A phenylalanine on a helix of the Pithovirus sulfhydryl oxidase, with methionines, a leucine and an isoleucine nearby, marks the site for this 74-residue minibinder, which lays two helices across it.

Target sequence: MCDPISTDPKKFGCGVWFSIHMLARNCKKDSDEDNFISFMNMISQTIPCKRCREHCVRFMETHKMENFKGLIDNFGNRIGLFKWSVSIHNSVNLRLGKPLVNMSDAYMIYDADIMCQDKCGTD

Starting binder: SPLKIIERFVQKVAQALAWIFEIFEKYVEKKKKDGDDDEEDVKKAKKKAIKMMKFLIKNFLSMLKKFLEEEEED

The predicted pose of the binder on its target:
Amino acid sequence: MCDPISTDPKKFGCGVWFSIHMLARNCKKDSDEDNFISFMNMISQTIPCKRCREHCVRFMETHKMENFKGLIDNFGNRIGLFKWSVSIHNSVNLRLGKPLVNMSDAYMIYDADIMCQDKCGTD
Amino acid sequence: SPLKIIERFVQKVAQALAWIFEIFEKYVEKKKKDGDDDEEDVKKAKKKAIKMMKFLIKNFLSMLKKFLEEEEED
């Protein structure tokens, strides 16, 4: 994933990816998922790199976000769109020769409860 | 430090908001330039962009609120 703090021009897309993963990670109800899908549809139409835009559109056509709605894990978390968001990001990274991130690591990075609980009894 | 964590989050939010704002401006401009037939399409694009920006900001504020609650406990 992107460096959380960076002003590097080649990492300007990090803010977009952060937004995508954060929104997907925090979907709690159907309306959140619908809003995420609308957000992604707007983003995909305005990617400046033509090849990047076509790649994302093709991924979205073959991996319909609507099929990932309402997928709930054993803890009640809506995980489908988050997994989708990691998959599209990894598909882009693969094309660019960048490192891929496994789903477990991505899930921990964007866990709002972990990010907010520095007092967790992990010691 | 807790202040450094909040500072890093705010910096990341600022980058994200600036980038997303430009993306949504380009989205609305694309609807104007496509010669799509009327002002209604541009108006719909603006409403959608505002709705999505509100959605994004609401989520960022929710996370910031959690960080501030953690800070108060300390």

Every structure and outcome here is computed: a prediction model judges each variant, and no assay is involved. Each variant is built on the reference, the best design so far, and compared with it.

Problem. Before R to E at position 8 goes on the order sheet, is it expected to hurt binding?

Solution. Yes, predicted binding suffers. The binder's R8, on helix 1, has no consistent contact with the target, yet with glutamate the model cannot place the binder reliably. The charge reversal may matter, but the contacts do not explain the loss.

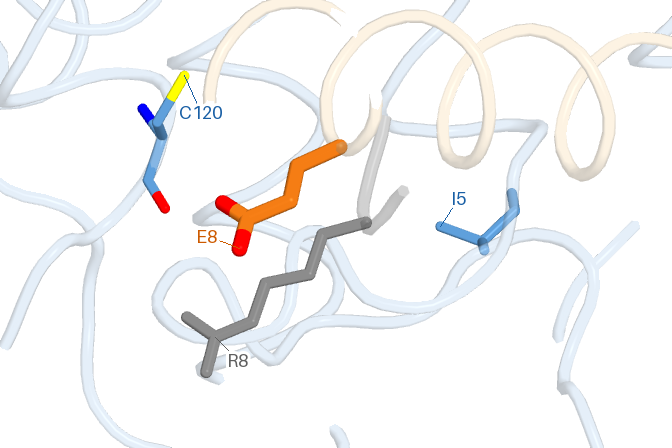
R to E at binder position 8 near target I5 and C120, with the old side chain gray, the new one orange and target residues blue. Here and below, any dashes link polar atoms that lie close in one sampled model; the description keeps to bonds found in a majority of the models.

Problem. What does L to M at position 56 do to binding?

Solution. It severely impairs predicted binding. From helix 2, L56 rests against target S19, L23 and F39, while the methionine variant yields no trustworthy pose. A compact, branched side chain probably fits here better than a longer, flexible one.

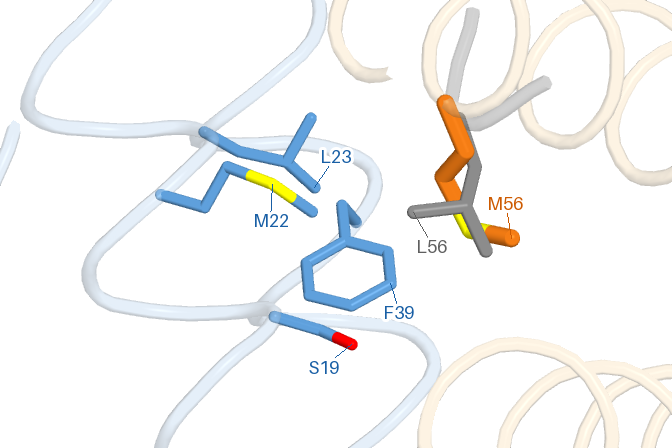
L to M at binder position 56, with target S19, M22, L23 and F39.

Problem. What's the verdict on Y to W at position 27, E to K at position 70 and D to Q at position 74, together?

Solution. Favourable: predicted binding improves, and this becomes the reference. On helix 1, W27 keeps the tyrosine's contacts with target M42, Q45 and T46 and adds a hydrogen bond to Q45. On helix 2, E70 only grazes target C116, whereas K70 lies against target D113, an opposite charge. Position 74, in the tail, stays free of lasting contacts. The indole and the lysine are both plausible contributors, but neither is tested alone.

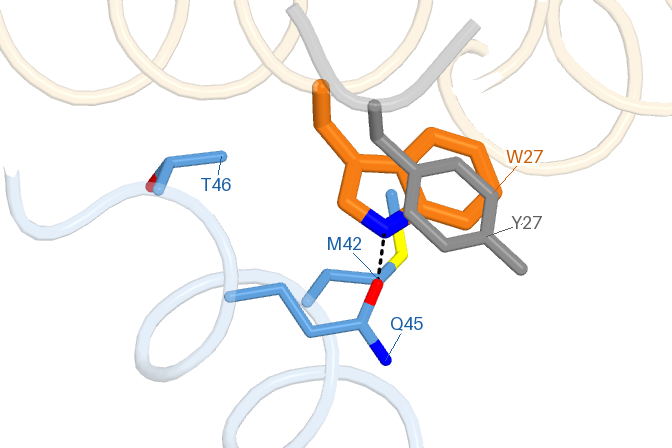
Y to W at binder position 27, with target M42, Q45 and T46.

Problem. Would ordering W to Q at position 27, F to Y at position 60 and F to L at position 67 together cost any binding?

Solution. Yes, binding is predicted to weaken. Q27 still touches target T46 and hydrogen bonds to the M42 backbone, but gives up the ring's broad packing. On helix 2, Y60 keeps target M22 and hydrogen bonds to S19 but leaves F18, and L67 trades target M115 for A112. Binder Q15 gains target P4, while binder I20 loses target V16. The new hydrogen bonds may not repay the lost nonpolar contact, though no single mutation can be blamed.

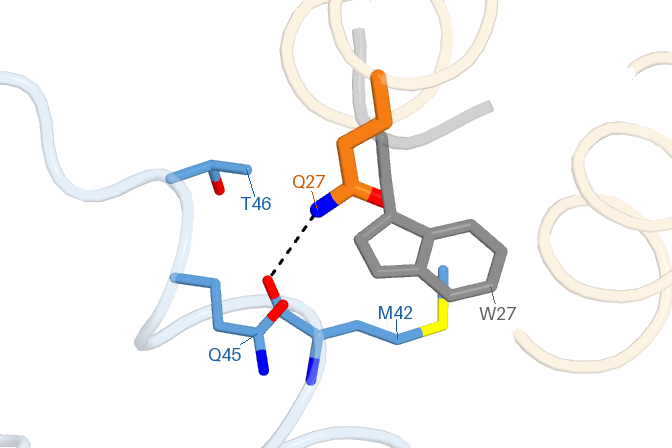
W to Q at binder position 27, with target M42, Q45 and T46.

Problem. How does binding respond to F to W at position 24, A to E at position 49 and F to Y at position 60, combined?

Solution. Predicted binding falls sharply, and no reliable pose emerges. In the reference, F24 on helix 1 sits against target F39, M42 and I43. On helix 2, A49 brushes target M42, and F60 covers target F18, S19 and M22. Extra bulk, a charge or a hydroxyl could each disturb this largely nonpolar surface, and their effects cannot be separated.

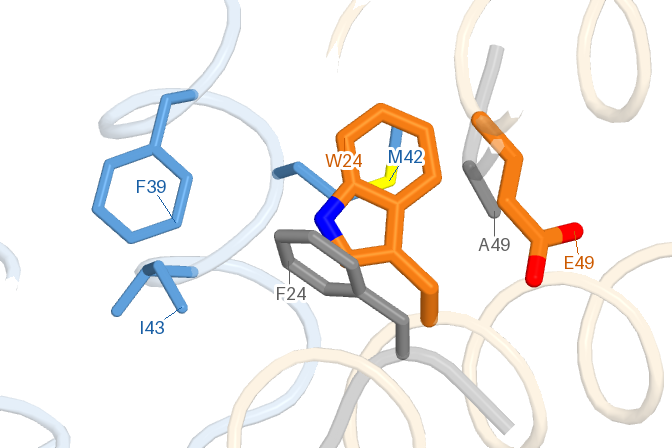
F to W at binder position 24 and A to E at position 49, with target F39, M42 and I43.

Problem. What's the verdict on combining F to V at position 9, F to L at position 24 and M to Y at position 52?

Solution. Very unfavourable, with much weaker predicted binding and no dependable pose. The reference's F9, on helix 1, meets target M115 and C116, while M52 on helix 2 spans target N35, S38, F39 and M42. Shrinking F9 and F24 may leave gaps, and a rigid tyrosine may fit poorly where methionine can bend. Any of these could be responsible.

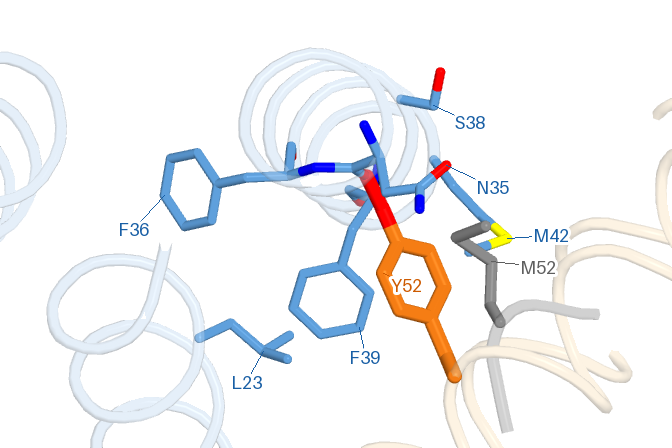
M to Y at binder position 52, with target N35, S38, F39 and M42 among the residues drawn.

Problem. Before we order K to N at position 12, should we expect it to harm binding?

Solution. Yes, modelled binding declines. K12 on helix 1 lies along target F18 and C120, whereas N12 touches target G15 and F18. The pose shifts, and binder I20, I23 and F24 lose target V16, I43 and F39, respectively. Lysine's long hydrocarbon stem probably provides packing that a short amide cannot.

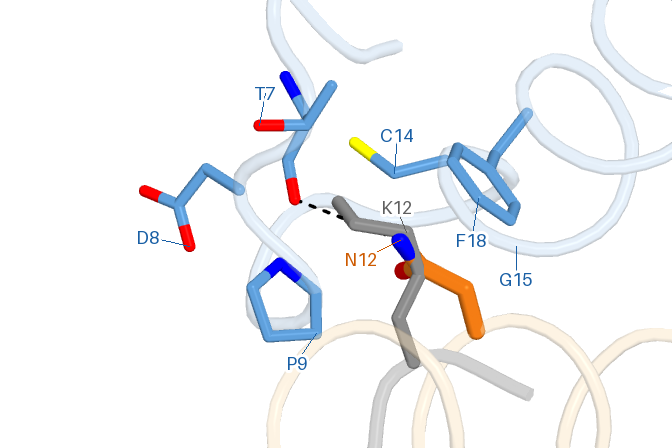
K to N at binder position 12 near target G15 and F18, with the old binder laid onto the new pose.

Problem. What effect does W to F at position 19 have on binding?

Solution. It enhances predicted binding, and the variant becomes the reference. W19, on helix 1, only skims target S6 and V16 in the preceding model, while F19 settles against target F12. The smaller ring seems easier to seat in this space.

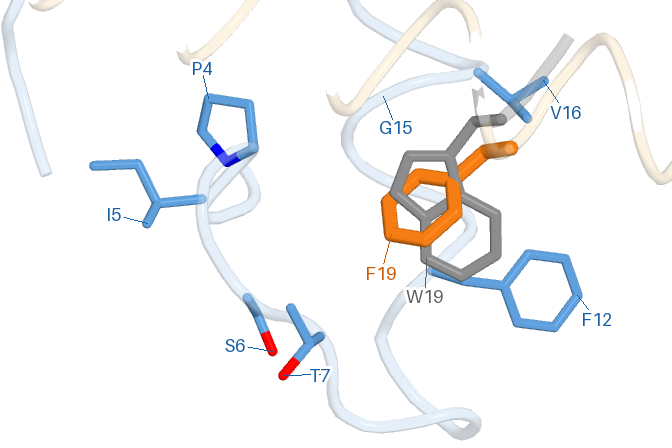
W to F at binder position 19, with target S6, F12 and V16 among the residues drawn.

Problem. What's the verdict on K to L at position 30?

Solution. Unfavourable, with weaker predicted binding. K30 on helix 1 hardly reaches target Q45. Leucine makes contact with target T46, but binder F24 loses target I43. A gain at the rim may come at the expense of more central packing.

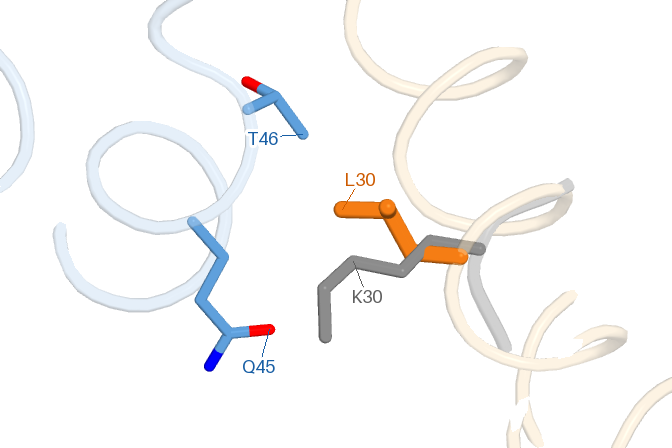
K to L at binder position 30, with target Q45 and T46.

Problem. If N to M at position 59 goes on the order sheet, is binding likely to suffer?

Solution. Yes, predicted binding suffers badly. N59 on helix 2 nestles against target M22 and L23, whereas methionine meets target L23 and N26. Helix 1 picks up contacts with target V16, F18 and S19, but binder F24 loses target I43. The larger, nonpolar side chain may disturb how both helices sit.

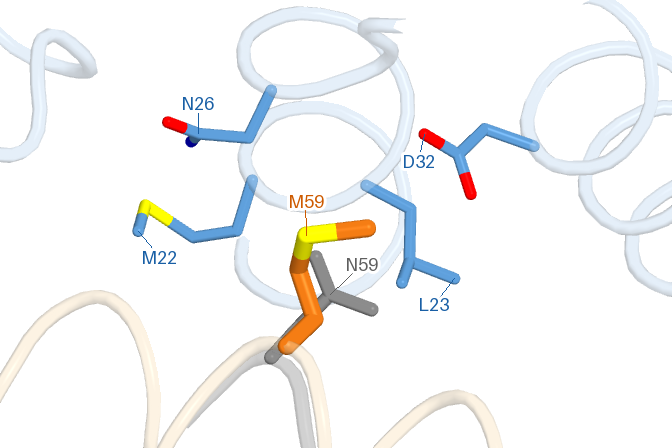
N to M at binder position 59, with target M22, L23, N26 and D32.

Problem. What does M to Q at position 63 do to the binder's hold on the target?

Solution. It strengthens predicted binding, so this variant is the new reference. Like methionine, Q63 on helix 2 leans on target M22, and its amide adds a hydrogen bond to target N26. Similar length with a polar tip appears to suit this border between nonpolar and polar surface.

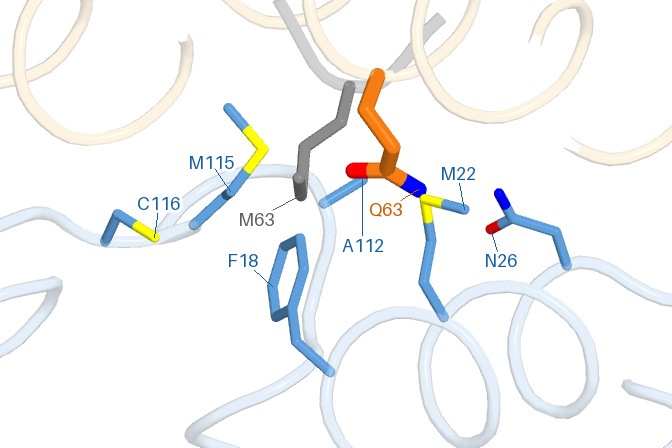
M to Q at binder position 63, with target M22 and N26 among the residues drawn.

Problem. What's the verdict on I to M at position 5?

Solution. Unfavourable: predicted binding drops. Near the start of helix 1, the binder's I5 rests on target C116, but methionine forms no lasting contact. The stiffer, branched isoleucine probably holds this spot more readily.

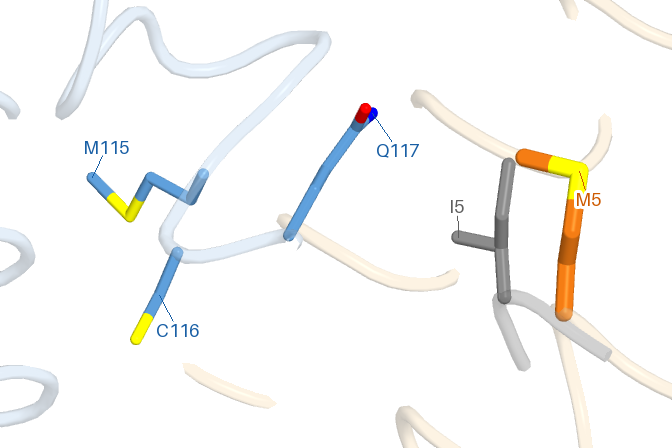
I to M at binder position 5, with target M115, C116 and Q117.

Problem. Before ordering I to V at position 23, should we expect a cost in binding?

Solution. Yes, predicted binding is far weaker. Both residues touch target I43 from helix 1, but with valine the neighbouring binder F24 loses that same partner. One carbon fewer may be enough to loosen the shared packing.

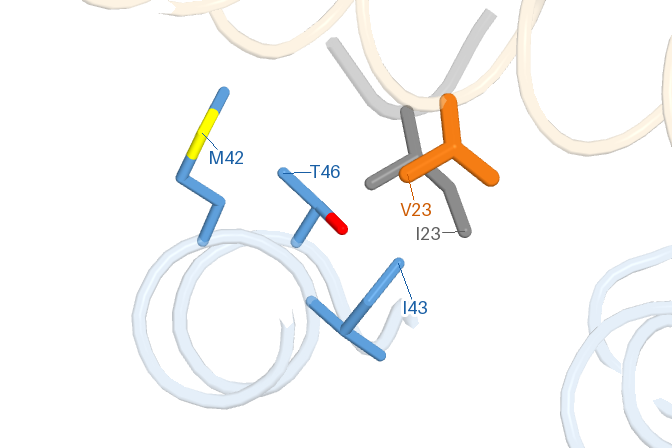
I to V at binder position 23, with target M42, I43 and T46.

Problem. What does K to N at position 12 do now that the reference carries F19 and Q63?

Solution. It greatly impairs predicted binding. K12 lies against target F18, while N12 only brushes target F18, C120 and G121. Binder Q63 gains a hydrogen bond to the backbone of target A112, without rescuing the variant. As before, asparagine looks too short to replace the lysine stem.

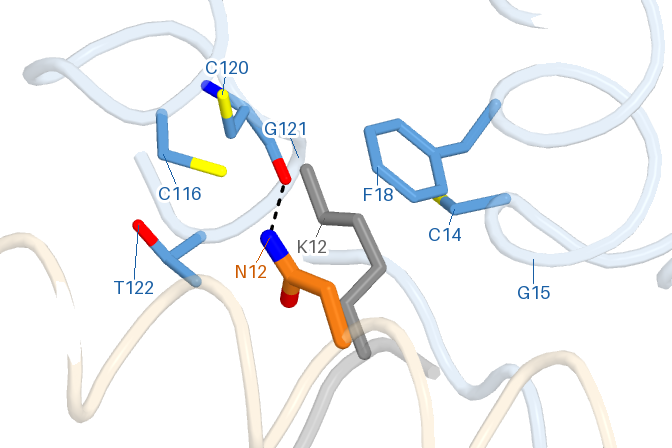
K to N at binder position 12, with target F18, C120 and G121 among the residues drawn.

Problem. What's the verdict on N to L at position 59?

Solution. Strongly unfavourable, with much weaker modelled binding. In this reference, N59 touches target M22 and L23 and hydrogen bonds to N26. Leucine keeps only a nonbonded contact with N26, and the pose moves. Binder A16 swaps target G15 for F18, and binder F19 gains target S19 and F39, while binder F24 loses target F39 and I43. Together with the methionine result, this suggests the position needs a small polar residue.

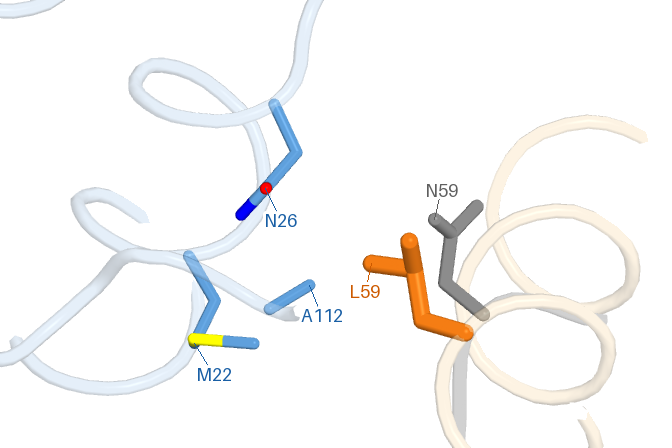
N to L at binder position 59 near target M22, N26 and A112, with the old binder laid onto the new pose.

Problem. Would putting F to Y at position 55 on the order sheet hurt binding?

Solution. Yes, binding is expected to weaken. On helix 2, tyrosine keeps the ring's contacts with target L23, N35 and F36 and adds hydrogen bonds to the backbone of target D32 and F36. The contacts alone do not account for the decline, although stripping water from the hydroxyl may cost more than these bonds return.

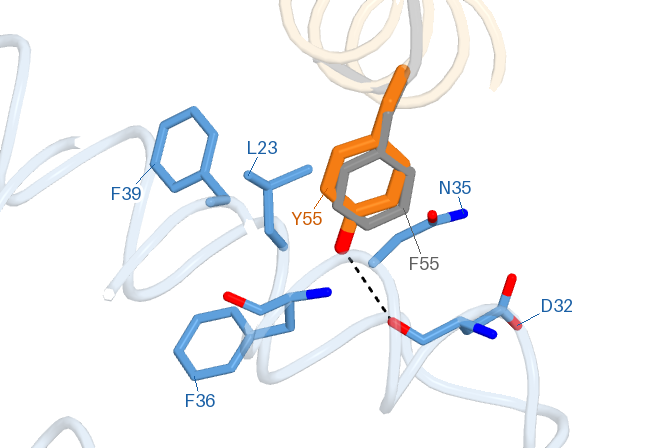
F to Y at binder position 55, with target L23, D32, N35, F36 and F39.

Problem. What does E to W at position 22 do to binding?

Solution. It sharply reduces predicted binding. E22 on helix 1 has no regular partner, whereas tryptophan reaches target P9, F12 and P48, and binder Q15 gains target P4 and G15. However, binder A16 loses target G15 and binder F24 loses target I43. Binder K66 also leaves the like-charged target K28, which should be no penalty. The bulky ring may pull helix 1 out of its better seating.

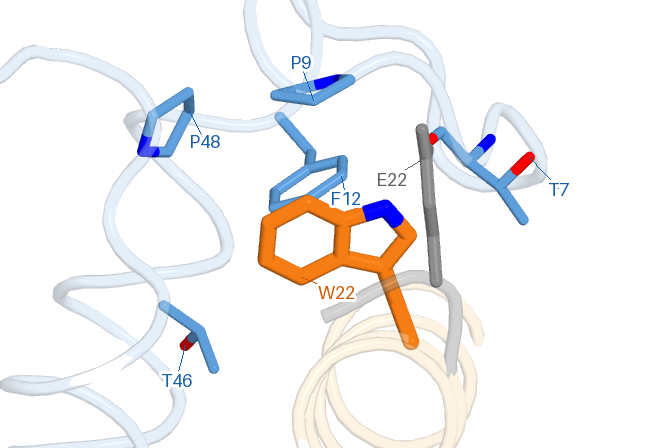
E to W at binder position 22, with target P9, F12 and P48 among the residues drawn.

The best design overall carries W27, K70 and Q74, introduced together, plus F19 and Q63. Its modelled interface is confident, and it is predicted to bind far better than the start.

Final binder: SPLKIIERFVQKVAQALAFIFEIFEKWVEKKKKDGDDDEEDVKKAKKKAIKMMKFLIKNFLSQLKKFLEKEEEQ

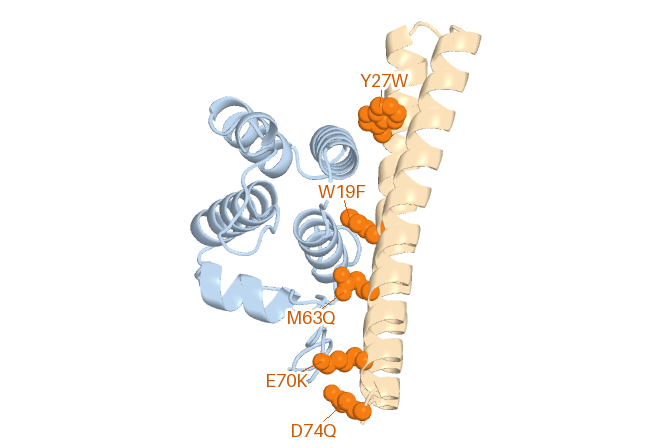
The final complex, with the target pale blue, the binder pale orange and side chains that differ from the start as orange spheres.

The predictions favour a closely fitted nonpolar core. Binder I20, I23, F24, M52, F55 and L56 cover the region around target F39, including L23, M42 and I43, while binder F9, F60 and the stem of K12 cover target F18. Single mutations support branched side chains at binder positions 5, 23 and 56, lysine over asparagine at 12, and phenylalanine over tryptophan at 19 and over tyrosine at 55. Beside target N26, the models prefer amides, a short one at binder position 59 and a longer one at 63. Tryptophan at 27 appears to suit target M42, Q45 and T46, though that evidence comes only from combined mutations.

The predictions argue against glutamate at binder position 8, nonpolar residues at 59, and leucine at 30 or tryptophan at 22 on the rim. Extra contacts alone do not make a better design here: several weaker variants gain them while binder F24 loses target I43, so that contact is worth checking after any mutation.